# Minibinder edits against a NodB homology domain-containing protein

The target is the NodB homology domain-containing protein from Lachnospiraceae bacterium.

Target sequence: MKIAFFVVGKTDDESKEAYRRIVEEGHTLGMHSYSHDYDQIYRSVDDFDKDFTKLWDLLYDIIGYRPRIYRFPGGSANQVNPDGMEKFIRYLNDKSVVYFDWNVVNKDVPPIQQIEADSIE

Starting binder sequence: QGLTIEVKDEDGRIEIAIPDDDDGGFIEATPERLDPEWVDNFFKSILRVKALFSKKNLKKIKKRMKKLKKFAKELEEENQ

Structure prediction before any mutation:
């Protein structure tokens, strides 16, 4: 069974073991920012770079290679930065990191089945 | 902010979005066949890395896996 886990930064020993286990069990390790802090990471490309690099280096030190997939906190269409997300997408492209969105692949296809969404409680 | 699961039309991609907290994240898998055994194994695989998730989010994931397993069972029965 192959799973993709998009992770945030955690430095406790149990989390580090979990990152290793993802890779050892044949899963894909991806990234979801270090901090998951919208107001911080989308202030500028410099702030995004600091957060991204912190996670990228952490995971490299643990698994021995740099992960190549990313999912943006809040999705690629969030409006946290009023200038939009293009600069952050370009940042990832320049590092050969591919990003994925919640529904990007299926925008033109109706949802077939939804098991239940707890979008807000 | 809730945990969400979506099953896509083309080969049933499973996506789990984990809300904004210290264990934020996203889980994605595409079964070759969505059946109850696959759901059990999917949840077992998530539990092997449970350190990445809070107890609160693990409970939410477990609740959603029960619903996904029920859906998978109904789908399996429909195809018999």
């Amino acid at each position: 069974m192959k799973i993709a886990f998009f992770v945030v930064g955690k430095t406790d020993d149990e989390s580090k073991e979990a990152y290793r286990r993802i890779v050892e069990e044949g899963h894909t390790l991806g990234m979801h920012s270090y901090s998951h802090d919208y107001d911080q990471i989308y202030r500028s490309v410099d702030d995004f770079d600091k957060d991204f690099t912190k996670l990228w280096d952490l995971l490299y030190d643990i698994i021995g290679y740099r992960p190549r997939i990313y999912r943006f906190p809040g999705g690629s269409a969030n409006q946290v930065n009023p200038d939009g997300m293009e600069k952050f997408i370009r940042y990832l492209n320049d590092k050969s990191v591919v990003y994925f969105d919640w529904n990007v692949v299926n925008k033109d296809v109706p949802p077939i089945q939804q098991i239940e969404a707890d979008s807000i409680e | 902010q809730g945990l969400t699961i979506e099953v896509k039309d083309e080969d049933g991609r499973i996506e789990i979005a984990i809300p904004d907290d210290d264990d934020g994240g996203f889980i994605e898998a595409t079964p070759e066949r969505l059946d109850p055994e696959w759901v059990d194994n999917f949840f077992k695989s998530i539990l092997r890395v449970k350190a990445l998730f809070s107890k609160k989010n693990l409970k939410k994931i477990k609740k959603r896996m029960k619903k996904l397993k029920k859906f998978a069972k109904e789908l399996e029965e429909e195809n018999q």

All structures and binding changes here are computed rather than measured, and reflect how a structure prediction model rates each variant's interface.

## F26L

The first candidate carries F26L in the binder's third strand and ranks lower than the starting design, which remains the reference. Leucine keeps the backbone hydrogen bond to target Phe6 and still lies against Phe6 and Arg71, but it loses target Trp102 and the pose shifts. A flat aromatic ring probably fits this surface better than a smaller, branched side chain.

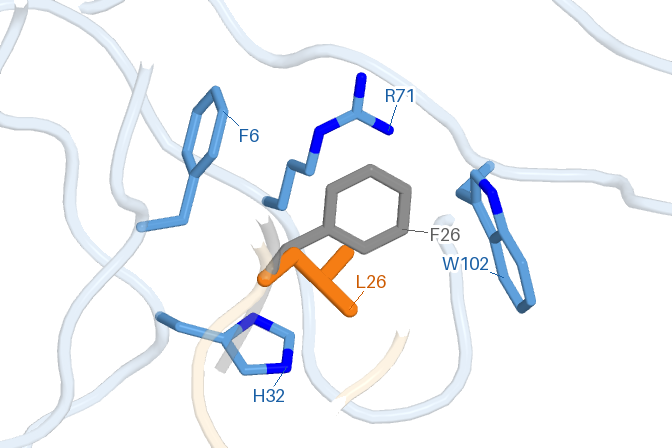
F26L, with the old side chain in gray, the new one in orange, and target Phe6, His32, Arg71 and Trp102 in blue. Dashes in these pictures mark polar contacts in a single prediction; some don't hold up in repeat predictions, and the text doesn't count them.

## A17E

With A17E in the second strand, the modelled interface improves. Binder Ala17 rests against target Trp102, whereas the glutamate has no stable partner on the target, so the contacts do not explain the gain. This candidate becomes the reference.

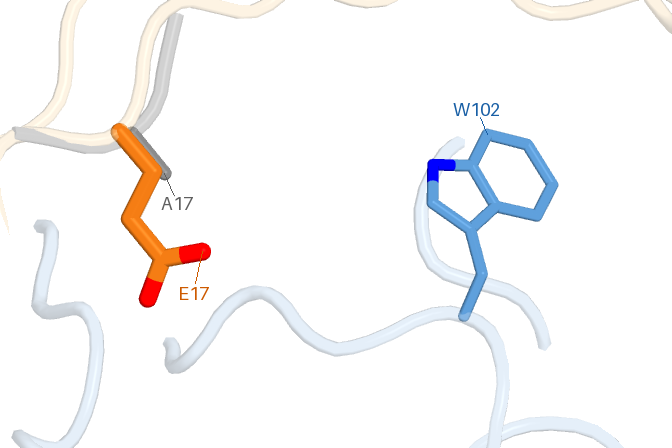
A17E beside target Trp102.

## E28Y and R48K

Combining E28Y in the third strand with R48K in the first helix is predicted to be strongly deleterious. Tyrosine gives up the salt bridge to target Arg71 and meets target Phe100 in a shifted pose. Lysine retains the salt bridge to target Glu25 but loses a backbone hydrogen bond to target Arg21. Either edit could be responsible, and neither is kept.

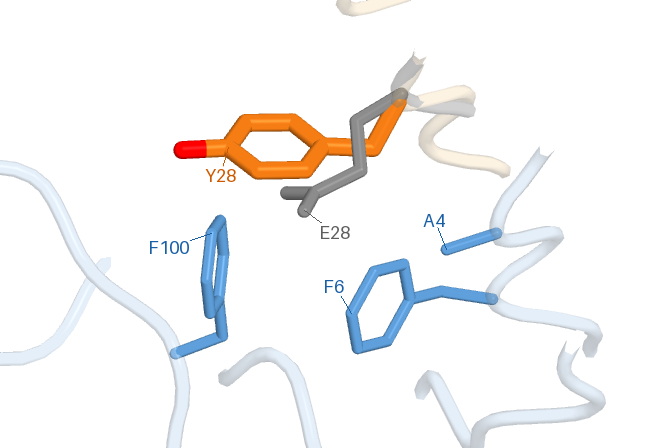
E28Y near target Ala4, Phe6 and Phe100, with the old binder overlaid on the new pose.

## R48H

R48H is predicted to be neutral and is not carried forward. Histidine still sits against target Arg21 and Glu25, with a hydrogen bond to Glu25 replacing the salt bridge. It also removes a positive charge from beside Arg21, so reduced repulsion may offset the lost attraction.

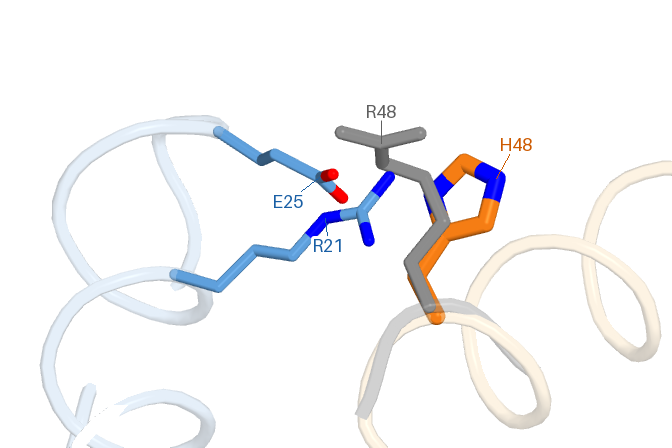
R48H with target Arg21 and Glu25.

## E28F

The modelled interface deteriorates with E28F, so the reference stands. Phenylalanine preserves the backbone hydrogen bond to target Ala4 and reaches target Phe100, but the pose moves and target Arg71 loses its salt bridges to binder Glu28 and Glu15. Added bulk, lost charge or both could account for this.

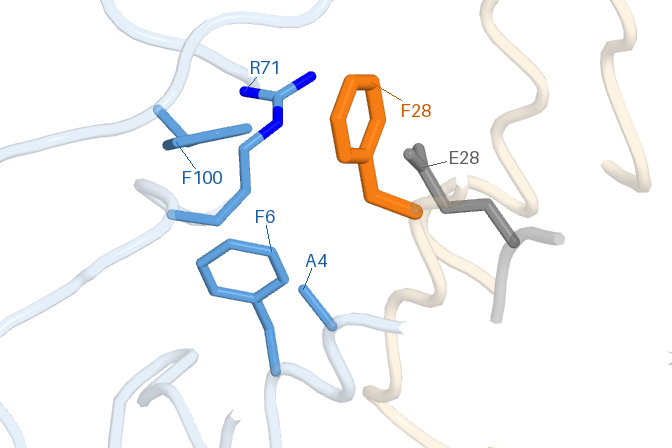
E28F among target Ala4, Phe6, Arg71 and Phe100.

## A29P

A29P, in the third strand, ranks far lower and is dropped. Binder Ala29 leans on target Ile3, while the proline makes no lasting contact and the binder adopts a different pose. Proline lacks an amide hydrogen and restricts the backbone, which plausibly distorts the strand that pairs with the target.

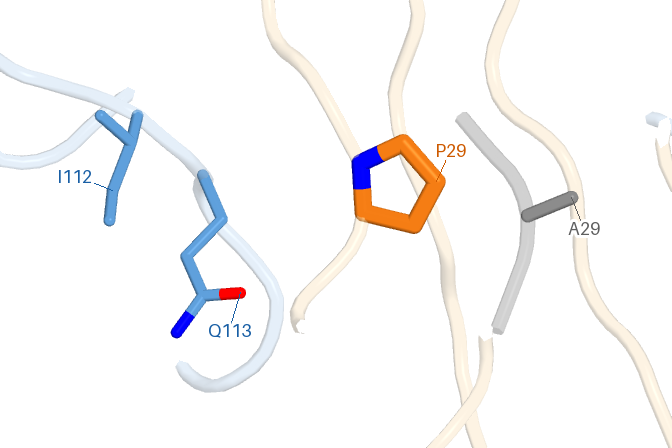
A29P near target Ile112 and Gln113, with the old binder overlaid on the new pose.

## G24R and F26Y

Together, G24R and F26Y are expected to reduce affinity, and neither is retained. In the loop before the third strand, binder Gly24 only grazes target Val8, His32 and His36, whereas arginine settles against His36. Binder Tyr26 keeps the phenylalanine's contacts and adds target His32 and Trp102. These added contacts leave the decline unexplained.

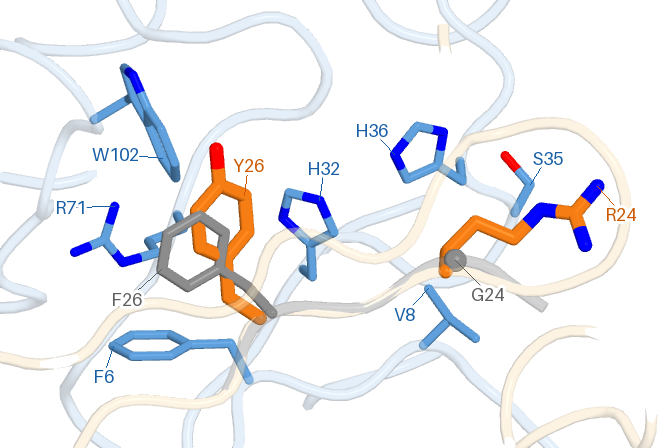
G24R and F26Y with target Phe6, Val8, His32, Ser35, His36, Arg71 and Trp102.

## D23E and F42N

The candidate with D23E in a loop and F42N in the first helix ranks far below the reference and is discarded. In the reference, binder Asp23 brushes target Lys10, and binder Phe42 covers target Met1 and Ile3. The candidate cannot be placed reliably, so its contacts are unknown. Putting a polar amide on that hydrophobic patch is a likely cause, though this pair does not isolate it.

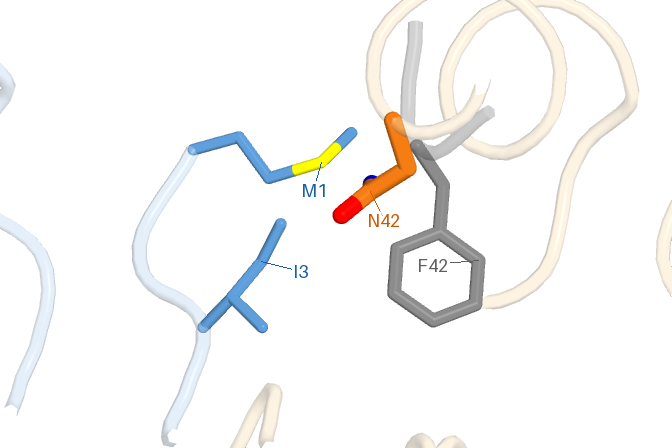
F42N by target Met1 and Ile3, with the candidate overlaid on the earlier design's pose.

## F42S

On its own, F42S is expected to reduce affinity sharply, and it is not kept. Serine still touches target Met1 but no longer reaches Ile3. Elsewhere, binder Glu28 parts from target Phe6, and binder Arg48 loses its backbone hydrogen bond to target Arg21. This supports the inference that position 42 needs a large hydrophobic side chain.

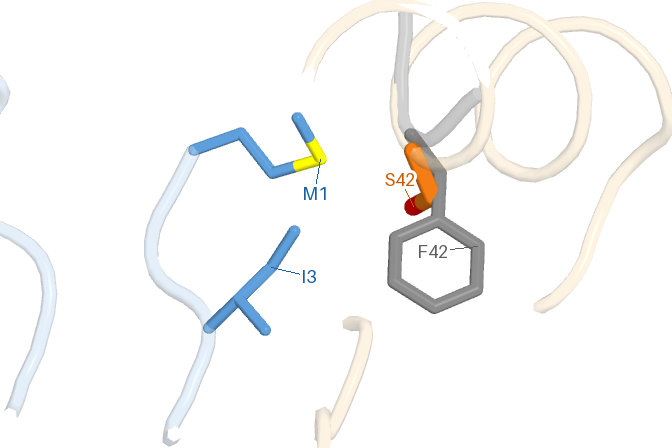
F42S with target Met1 and Ile3.

## R13A and E15Q

R13A and E15Q, both in the second strand, leave the modelled interface about as good as before, and the reference is unchanged. Target Arg71 loses both the nearby positive charge of binder Arg13 and its salt bridge to binder Glu15, while the new glutamine lies against target Trp102. The two electrostatic changes may cancel, or both may matter little.

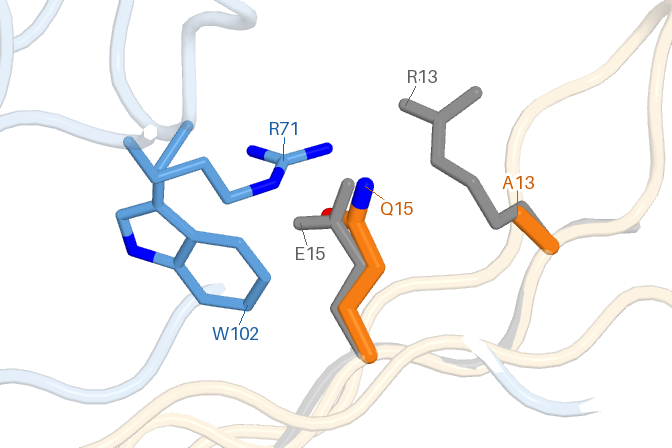
R13A and E15Q near target Arg71 and Trp102, with the old binder overlaid on the new pose.

## W38I and I46M

With W38I and I46M in the first helix, the modelled interface deteriorates greatly, and both are dropped. Binder Trp38 rests on target Met1, which the smaller isoleucine hardly reaches. Binder Met46 loses the original isoleucine's faint contact with target Phe5, and the pose shifts. Reduced hydrophobic coverage is a reasonable explanation, but the edits cannot be separated.

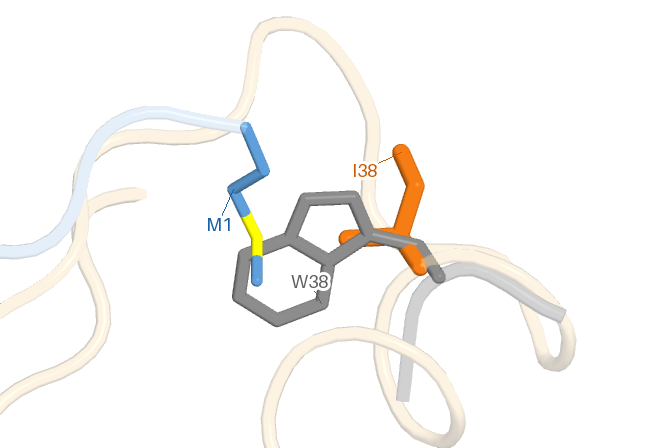
W38I by target Met1, with the old binder overlaid on the new pose.

## I27L and L52Y

I27L in the third strand and L52Y in the first helix are jointly predicted to be highly deleterious, so the reference stays. Binder Leu27 maintains the contact with target Phe5. Binder Tyr52 keeps target Tyr19 but leaves Ser15 and Ala18 for Val7 and Lys10, forming hydrogen bonds with Val8 and Lys10. The pose shifts, and binder Arg48 and Val49 lose their close fit against target Arg21 and Ala18, respectively. Tyrosine may be too large for the leucine's site, although I27L could contribute.

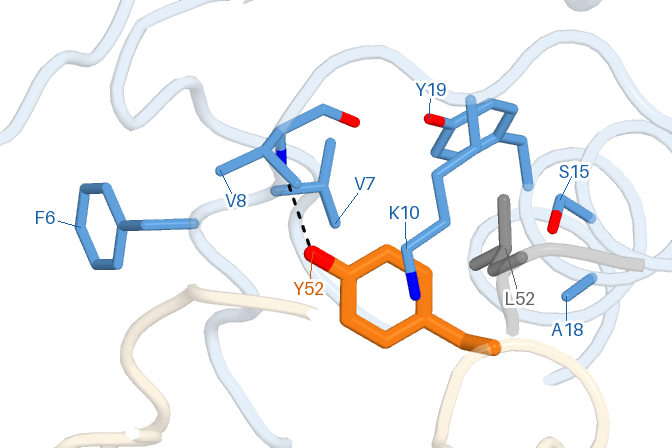
L52Y among target Phe6, Val7, Val8, Lys10, Ser15, Ala18 and Tyr19.

## D21Y and I46F

Pairing the loop edit D21Y with I46F gives a much lower rank, and neither goes forward. Binder position 21 has no persistent target contact before or after. Binder Phe46 loses the light touch on target Phe5, and binder Val49 separates from target Arg21. The larger ring may disturb how the helix sits, but the contacts explain little of so large a drop.

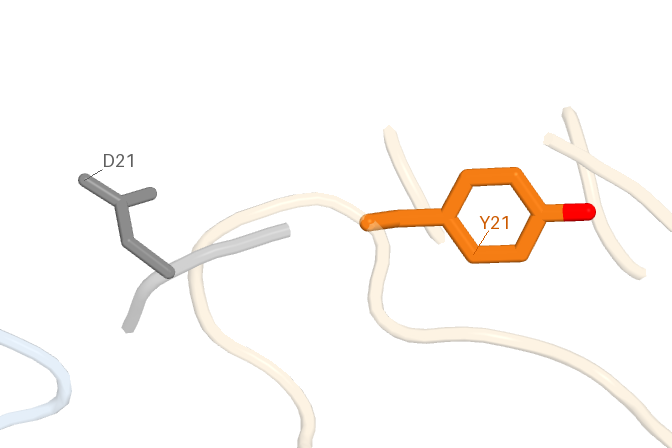
D21Y with the old binder overlaid on the new pose and no target residue near enough to draw.

## I5L and E28A

I5L in the first strand, together with E28A, is predicted to be beneficial. Binder position 5 makes no stable target contact in either form. Binder Ala28 keeps the backbone hydrogen bond to target Ala4, although target Arg71 loses its salt bridges to binder positions 15 and 28. Binder Arg13 and Phe26 now meet target Phe100, and binder Ile46 settles onto target Phe5.

A small residue at 28 may let the surfaces close together, which would implicate bulk more than lost charge in E28F, though I5L may share the credit. Both edits join A17E in the new reference.

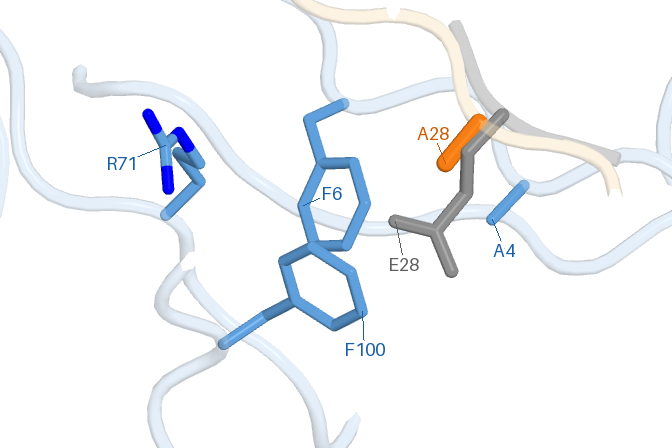
E28A with target Ala4, Phe6, Arg71 and Phe100.

## A28L and R48K

A large loss of affinity is expected from A28L with R48K, and the pair is rejected. Leucine reaches target Phe100 and Ile112, but the contacts just gained by binder Arg13, Phe26 and Ile46 disappear, consistent with crowding at position 28. Lysine again lacks the backbone hydrogen bond to target Arg21 and may add to the penalty.

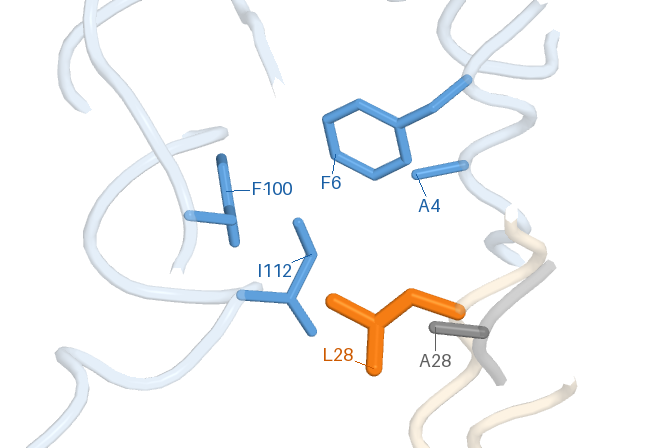
A28L among target Ala4, Phe6, Phe100 and Ile112.

## K8R and E10Q

The candidate carrying K8R in the first strand and E10Q in the following loop ranks lower and is not adopted. Binder Lys8 lies against target Trp102, whereas arginine only skims target Asn103, Val104 and Ile112. Binder position 10 has no steady partner either way. Binder Phe26 gains target Trp102, but binder Ile46 loses target Phe5, and the losses may outweigh the gain.

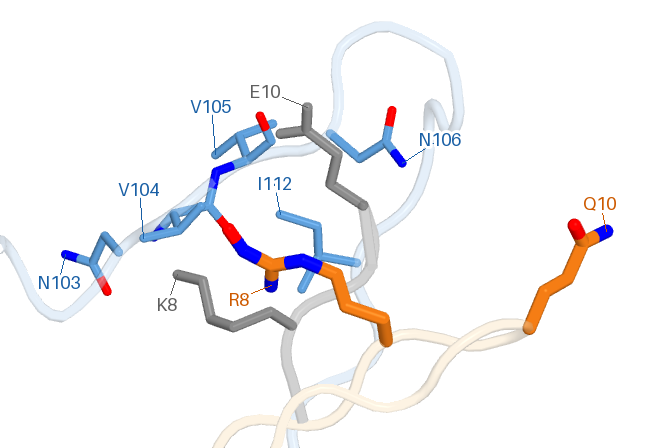
K8R and E10Q with target Asn103, Val104, Val105, Asn106 and Ile112, the old binder overlaid on the new pose.

## Final design and what the predictions favor

The best design carries I5L, A17E and E28A. It ranks higher than the start, and its interface is predicted with confidence.

Final binder sequence: QGLTLEVKDEDGRIEIEIPDDDDGGFIAATPERLDPEWVDNFFKSILRVKALFSKKNLKKIKKRMKKLKKFAKELEEENQ

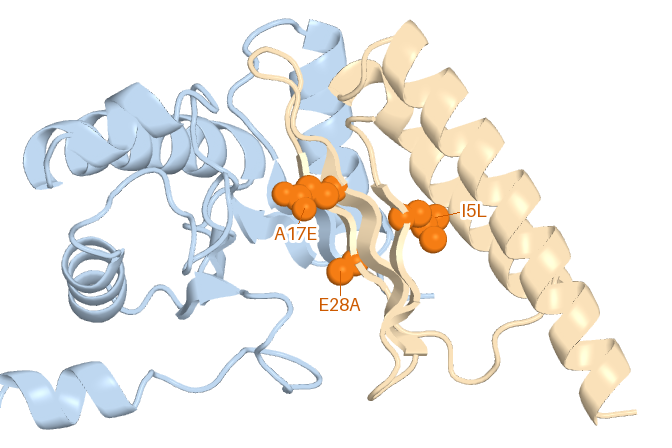
The final complex, with the target in pale blue, the binder in pale orange and the side chains changed by I5L, A17E and E28A as orange spheres.

The predictions favor a binder strand whose backbone pairs with target Phe6 and Ala4 through positions 26 and 28. Along it they favor phenylalanine at 26, a small residue at 28 and alanine at 29, with Ile27 covering target Phe5. Salt bridges to target Arg71 appear dispensable. Glutamate is preferred over alanine at binder position 17, for no reason evident in the contacts.

The binder's first helix supplies a mostly hydrophobic face: large aromatics at 38 and 42 over the target's Met1 and Ile3 patch, and aliphatic Ile46, Val49 and Leu52 across target Phe5, Ala18 and Tyr19. At binder position 48, arginine and histidine serve about equally as polar partners for target Glu25.

The predictions disfavor leucine at 26, bulk at 28, proline at 29 and small polar residues at 42. A smaller residue at 38, methionine or phenylalanine at 46, lysine at 48 and tyrosine at 52 also look unfavorable, though each appears only alongside another edit.